Student: How does a binder grip a site where hydrophobic strands lie between charged side chains and a glycine-rich tail? The target is the Trichuris molybdopterin synthase sulfur carrier subunit, and the design is a 94-residue minibinder.

Target: MDVDASTEQSQIFVKLLFFASARELAHCSSVRLPISIQAAHRKLTGGELKAFIVERFPRLTSIAESCLLAVALNYVDTDDSVELYDGVEVALIPPISGG

Starting binder: DDVKRAVKDLLKAFRKFKKSDPNAEEIDEFIDRFSGKLRYLKSYIEKLEDDDKNPVYFDFLDIFDYLFKLKANSPEWIDFRIKFLEELLAALDQ

Folding the sequences together gives this model.
């Protein structure tokens, strides 16, 4: 469901980047993901942000725990607080596949 | 293989640099010195014949510009790159 600027909720858009197997599972290399301003102000942890992404992209469930998360080119661990703002880049980077 | 050796050398350099607990000037010097090596590695991989490309290289090329394009602005870039290089090396060892 698309949400535009005319909705009752204020929202930001993060630029979500998918690499490697995450790109294959998401069927896109990038997307503008709407996040409510309230959620952005809660200062989500990395784990909560991953969970939010998986909620929108359930096909990522199989790899999500093993993916590295980067916000504004900073590594984000599960317990780290993240700062989200309009236009911020969020990258989901799965481990490099090996045999 | 030349790629695997280059990855090992880079990983050794990043680990040594992390252990030195660098200040901002040292970070800038490291970035300048080793960004060239990373660009050479990328160019080498891009020029390989398709039959010579390990499938893992496509993941590396897909991620490369993201990892190193804005690296100077992130204080945690050393740890992120170490982890990425470790995973790349492990995949190449498989």
């Amino acid at each position: 469901m698309d949400v535009d600027a005319s909705t009752e909720q204020s929202q930001i858009f993060v630029k979500l980047l998918f690499f490697a197997s995450a790109r294959e599972l998401a069927h896109c290399s990038s997307v503008r993901l709407p996040i409510s301003i309230q959620a952005a102000h809660r200062k989500l942890t990395g784990g909560e942000l991953k969970a939010f992404i998986v909620e929108r992209f359930p096909r990522l469930t199989s790899i999500a725990e093993s993916c590295l998360l980067a916000v504004a080119l900073n590594y984000v661990d599960t317990d780290d607080s993240v700062e989200l703002y309009d236009g911020v880049e969020v990258a989901l980077i799965p481990p490099i596949s090996g045999g | 293989d030349d790629v695997k050796r280059a990855v090992k050398d880079l990983l050794k350099a990043f680990r040594k640099f992390k252990k030195s607990d660098p200040n901002a000037e040292e970070i800038d010097e490291f970035i300048d010195r080793f960004s060239g090596k990373l660009r050479y590695l990328k160019s080498y991989i891009e020029k390989l014949e398709d039959d010579d490309k390990n499938p893992v290289y496509f993941d590396f090329l897909d991620i490369f510009d993201y990892l190193f394009k804005l690296k100077a602005n992130s204080p945690e870039w050393i740890d992120f790159r170490i982890k990425f290089l470790e995973e790349l090396l492990a995949a190449l060892d498989q």

Tutor: It has to cover the nonpolar surface while leaving polar groups access to partners or water. At the start, the binder's third and fourth helices make most of the contact. All structures and binding effects here are computed, not measured.

Student: Each trial edits the parent, the best binder so far. What does Phe80Tyr/Leu88Pro do in the fourth helix?

Tutor: Predicted binding is essentially unchanged, so the parent stays. Tyr80 still packs on the target's Leu68 and Ile93, trading contact with Tyr75 for a hydrogen bond to the Pro94 backbone. Leu88 only grazed the target's Ile96, and proline makes no steady contact.

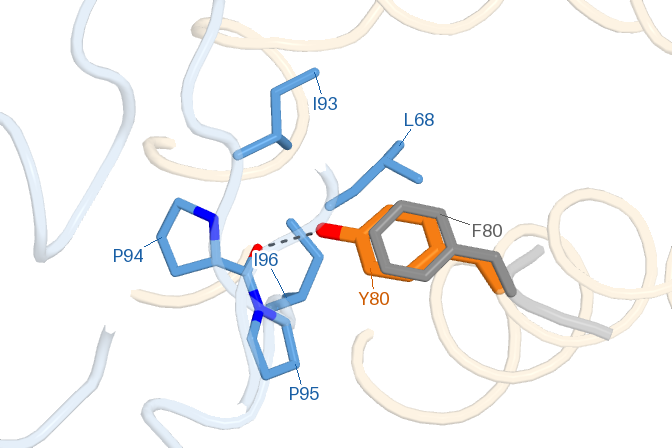
Phe80Tyr near the target's Leu68, Ile93 and Pro94, with the old binder overlaid on the new pose; old side chains are gray, new ones orange and target residues blue. The close-ups each come from a single predicted structure, whose polar contacts are dashed; the text counts only contacts that most of the models share.

Student: What about Asp62Leu/Tyr66Trp, in the third helix?

Tutor: It is predicted to weaken binding greatly. In the parent, Asp62 forms a salt bridge with the target's Arg23 and a hydrogen bond to its Ala20 backbone, and leucine's side chain can make neither. Tyr66 rests on the target's Leu17, Phe19, Ala70, Leu73, Ala91 and Ile93, where tryptophan may be too bulky. The variant has no reliable pose to check.

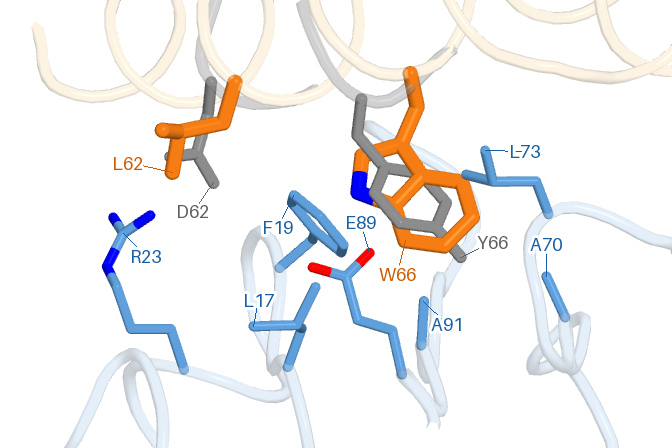
Asp62Leu/Tyr66Trp with the target's Phe19, Arg23 and Leu73.

Student: And Asp62Ile/Tyr66Phe?

Tutor: This too is far less likely to bind, by the model, and its placement is uncertain. Phenylalanine keeps the ring, which casts suspicion on the lost acid at 62, but the missing hydroxyl could also matter.

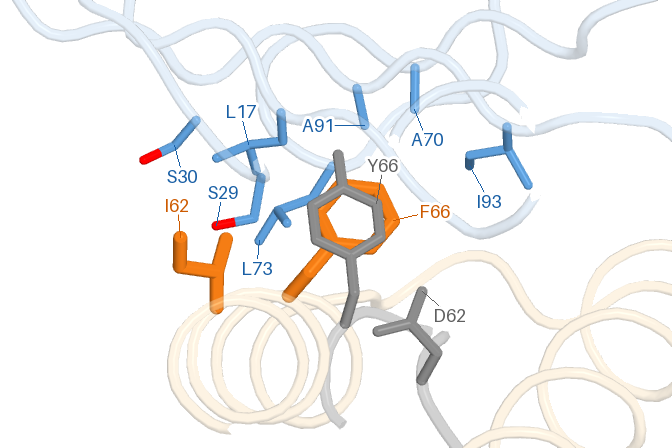
Asp62Ile/Tyr66Phe with the target's Leu17, Leu73 and Ile93.

Student: How does Tyr66Ala/Ala91Tyr fare?

Tutor: It is predicted to diminish binding, again without a dependable pose. Alanine probably leaves the hydrophobic patch uncovered, while tyrosine adds bulk where the binder's Ala91 met the target's Ile96. Either could contribute.

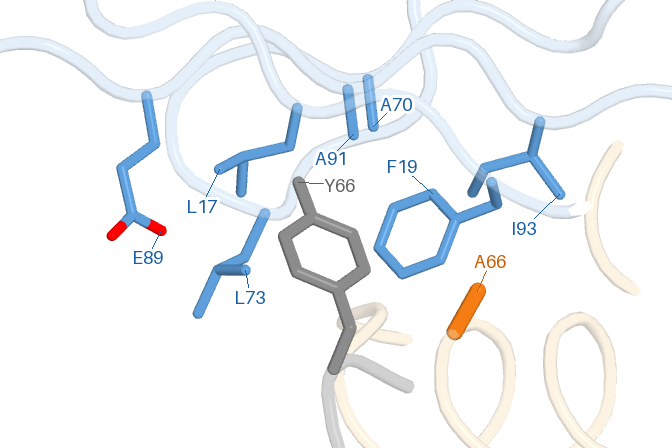
Tyr66Ala with the target's Phe19, Leu73 and Ile93.

Student: What happens with Asp62Glu/Trp77Ile?

Tutor: The pair is predicted to strengthen binding and becomes the parent. Glu62 keeps the links to the target's Arg23 and Ala20, and its longer chain also packs on Phe19. In the fourth helix, Ile77 reaches the target's Leu68, whereas tryptophan had no steady contact. Both add nonpolar packing, so neither can take sole credit.

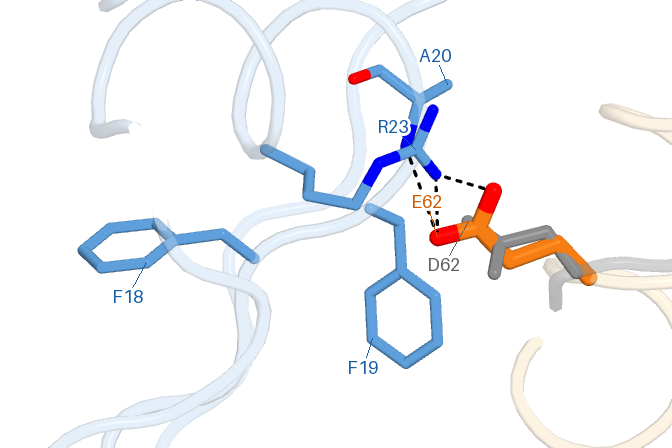
Asp62Glu with the target's Phe19, Ala20 and Arg23.

Student: From that parent, what does Asp59Gln/Tyr66Asn give?

Tutor: A much lower likelihood of binding, by the model, and no trustworthy pose. Asp59, in the third helix, lay against the target's Ala20 and Ile96, and glutamine removes its charge. A small, polar asparagine also seems a poor substitute for Tyr66's ring on hydrophobic strands.

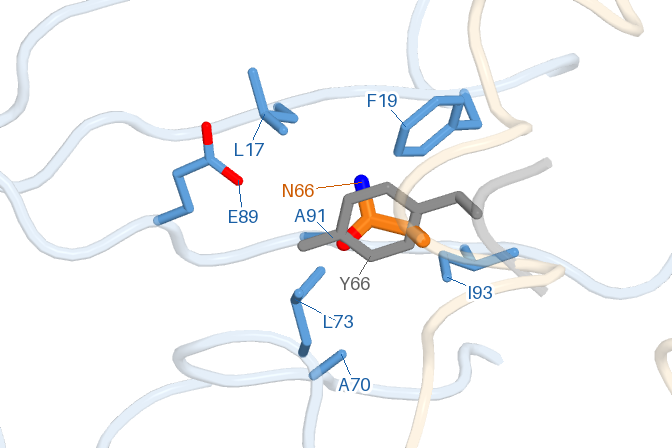
Tyr66Asn with the target's Phe19, Leu73 and Ile93.

Student: What about Asn73Met, in the loop between those helices?

Tutor: It is predicted to weaken binding. Asparagine brushed the target's Asn74 and Tyr75, methionine finds no lasting contact, and the binder's Val56 leaves the target's Ile96. A polar residue may suit this loop better, though these contacts explain little.

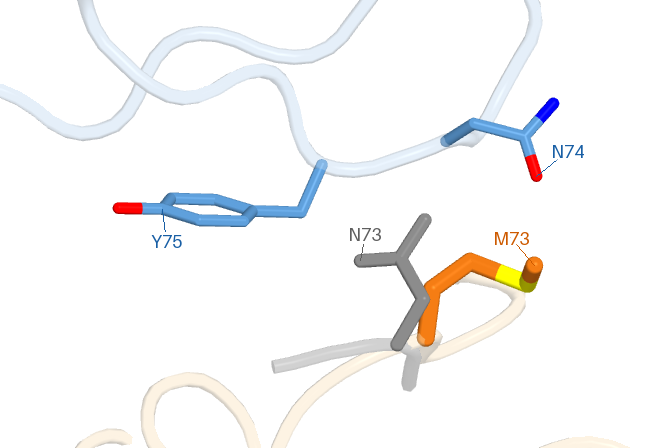
Asn73Met with the target's Asn74 and Tyr75.

Student: And Lys83Asn, in the fourth helix?

Tutor: This is more likely to bind, by the model, and is carried forward. Lysine had no steady contact in this parent, and asparagine only skims the target's Pro95 and Ile96. The benefit may be indirect: the binder's Asp59 gains a salt bridge to the target's Arg23, Phe60 meets Gly98 and Ile63 meets Ile96, although the binder's Val56 and Ile77 lose contacts.

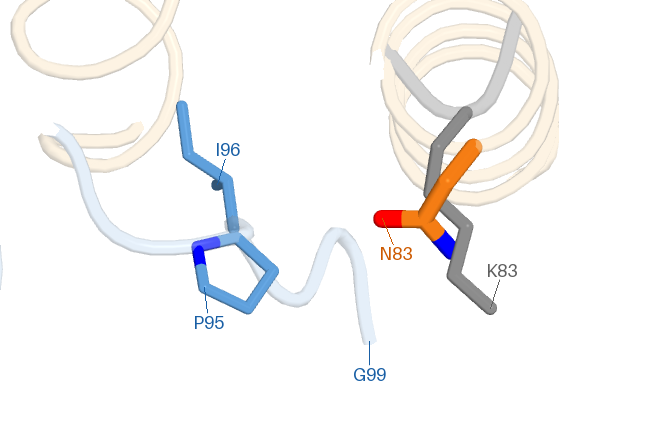
Lys83Asn with the target's Pro95, Ile96 and Gly99.

Student: What does Ala72Asn/Ala90Ile do?

Tutor: The model expects it to diminish binding. Unlike alanine, Asn72 in the binder's loop touches the target's Asn74 and Tyr75, hydrogen bonding to the latter's backbone. But Ile90, in the fourth helix, loses alanine's faint contact with the target's Gly98, and the binder's Phe60 and Ile63 give up their new contacts with the tail.

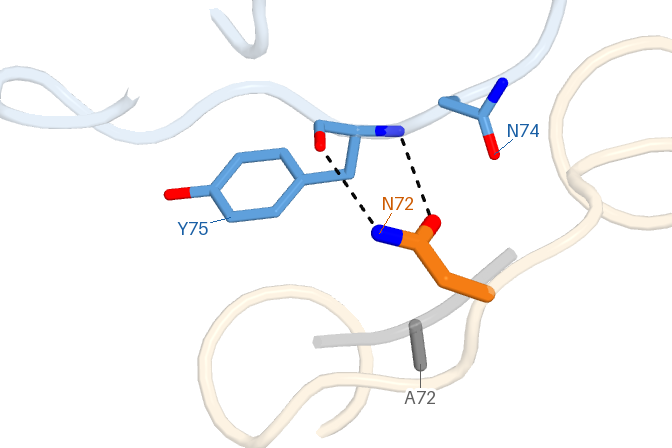
Ala72Asn with the target's Asn74 and Tyr75.

Student: How about Asp59Trp/Ala91His?

Tutor: That variant is less likely to bind, by the model. Trp59 packs on the target's Ala20 and Glu24, but loses Ile96 and the salt bridge to Arg23. His91 lacks the contact alanine had with the target's Gly98. The larger side chains apparently fail to repay those losses.

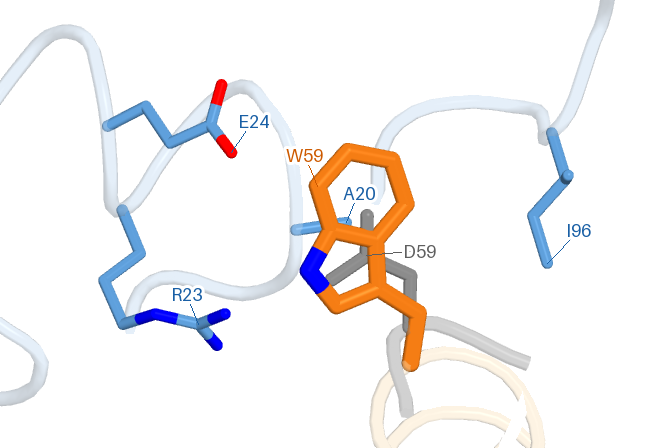
Asp59Trp with the target's Ala20, Arg23, Glu24 and Ile96.

Student: What does Ala72Asn do alone?

Tutor: It is predicted to weaken binding by itself. The hydrogen bond to the target's Tyr75 returns, but the binder's Asp59 loses its salt bridge, and Phe60 leaves the target's Ile96 and Gly98. A local gain may come at a cost across the interface.

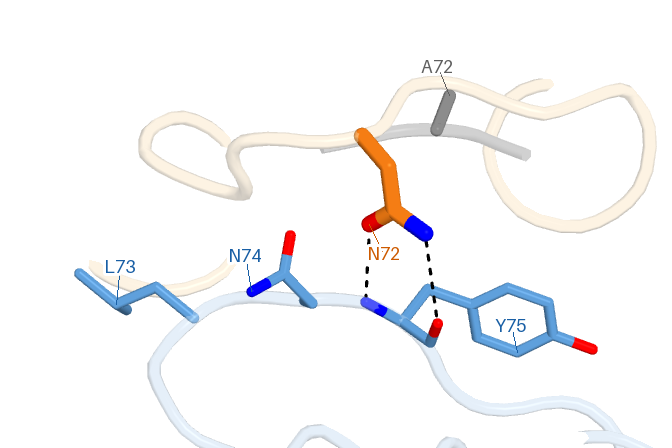
Ala72Asn with the target's Leu73, Asn74 and Tyr75.

Student: And Tyr66Asn/Leu70Phe?

Tutor: Predicted binding falls sharply, and the pose is unresolved. In this parent, Tyr66 both covers the hydrophobic patch and hydrogen bonds to the target's Glu89, while the loop residue Leu70 packs on the target's Ala70 and Leu73. Losing tyrosine is a plausible cause, but it never changes without a second edit.

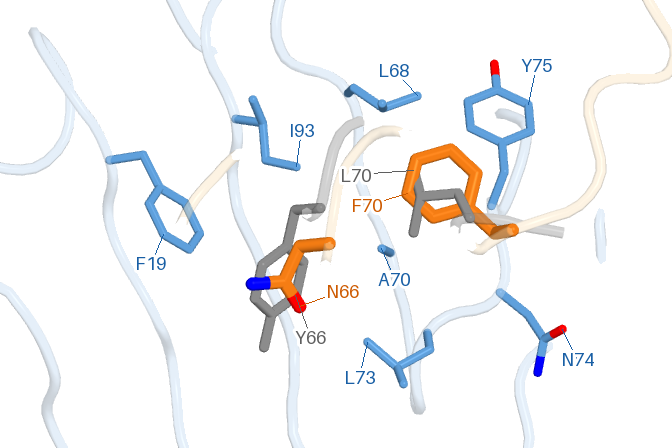
Tyr66Asn/Leu70Phe with the target's Phe19, Ala70, Leu73 and Ile93.

Student: What comes of Glu87Asn/Ala90Ile, in the fourth helix?

Tutor: It is predicted to boost binding and becomes the parent. Like glutamate, Asn87 packs on the target's Ile96 and Ser97 and hydrogen bonds to the Gly98 backbone, so that role needs no charge. Ile90 now rests on Gly98, which alanine hardly reached, and the binder's Ile77 gains the target's Tyr75. Ile90 made no steady contact when paired with Asn72, so its value may depend on context.

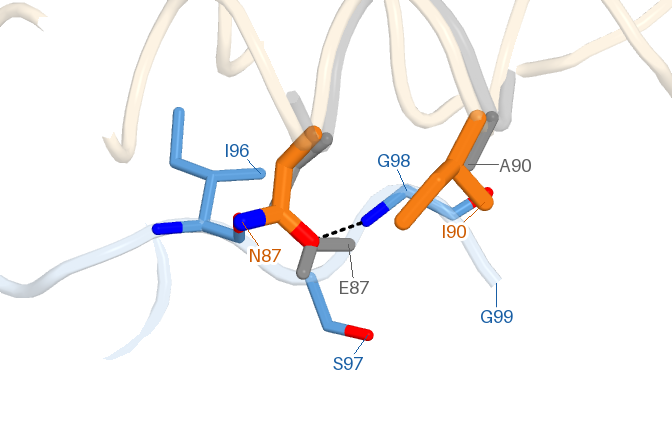
Glu87Asn/Ala90Ile with the target's Ile96, Ser97, Gly98 and Gly99.

Student: What about Asn23Thr/Ala91Lys?

Tutor: Binding is predicted to stay about level, and the parent is kept. The binder's loop position 23 has no steady target contact either way. Lys91 packs on the target's Gly98 as alanine did, and extra hydrogen bonds from the binder's Asn87 and Gln94 to the tail's backbone bring no clear advantage.

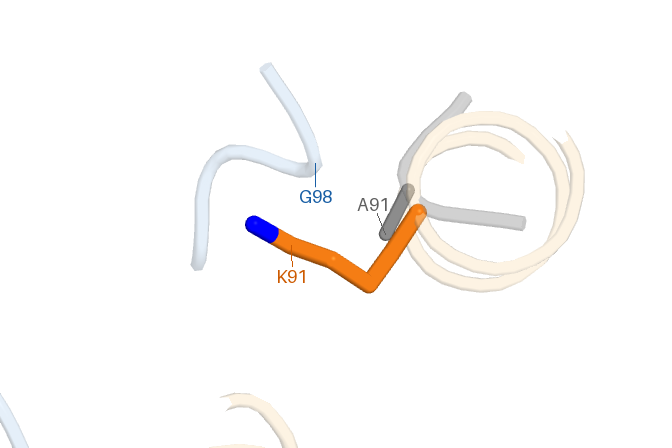
Ala91Lys with the target's Gly98.

Student: And Ala72Asn/Ala91Lys?

Tutor: Together they are predicted to diminish binding severely. Asn72 again bonds to the target's Tyr75 backbone, while Lys91 now loses the target's Gly98. Asn72 is suspect, given its result alone, but the contacts do not explain so large a drop.

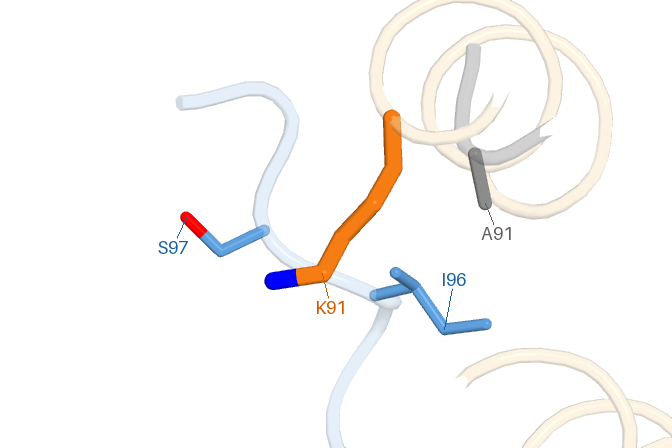
Ala91Lys with the target's Ile96 and Ser97, the old binder overlaid on the new pose.

Student: What does Phe80Leu do?

Tutor: It makes the design far less likely to bind, by the model. Phenylalanine spans the target's Leu68, Ile93, Pro94 and Pro95, whereas leucine keeps only Leu68. Since tyrosine was tolerated earlier, this spot seems to need the reach of an aromatic ring.

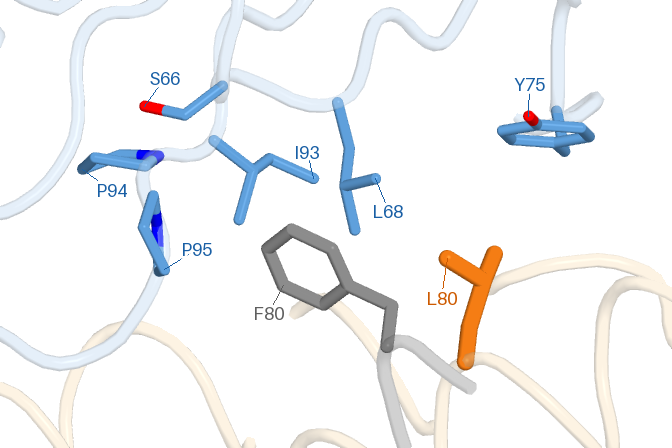
Phe80Leu with the target's Leu68, Ile93, Pro94 and Pro95.

Student: Which design is best overall?

Tutor: The one carrying Asp62Glu/Trp77Ile/Lys83Asn/Glu87Asn/Ala90Ile. It is far more likely to bind than the start, by the model, and its interface is predicted with confidence.

Final binder: DDVKRAVKDLLKAFRKFKKSDPNAEEIDEFIDRFSGKLRYLKSYIEKLEDDDKNPVYFDFLEIFDYLFKLKANSPEIIDFRINFLENLLIALDQ

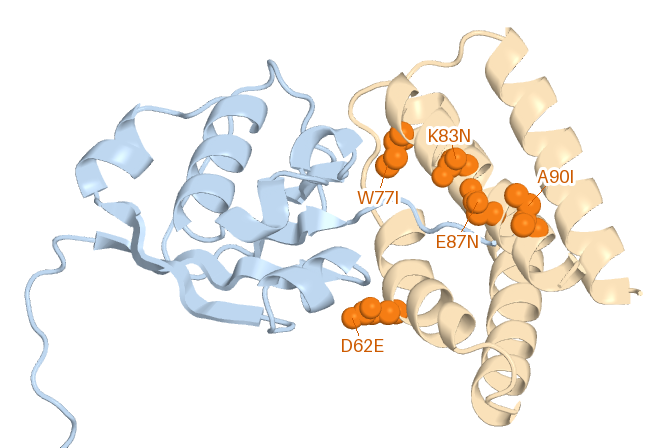
The final complex, with the target pale blue, the binder pale orange and side chains that differ from the start as orange spheres.

Student: So what does this target want from a binder?

Tutor: The predictions favor aromatic cover for its strands: binder Tyr66 over the target's Phe19, Leu73, Ala91 and Ile93, and binder Phe80 over its Leu68, Ile93 and prolines, supported by the binder's nonpolar Ile63 and Leu70. They favor acids at binder positions 59 and 62, facing the target's Arg23. Along the target's tail, they favor binder Asn83, a hydrogen-bonding side chain at 87 and nonpolar packing from 90 and 91. The isoleucines at 77 and 90, like Glu62 and Asn87, have support only from paired edits.

On the binder, they argue against leucine at 80, asparagine at 72 and methionine at 73. Less certainly, because those edits came in pairs, they argue against replacing Tyr66, removing either acid or putting a ring at 91.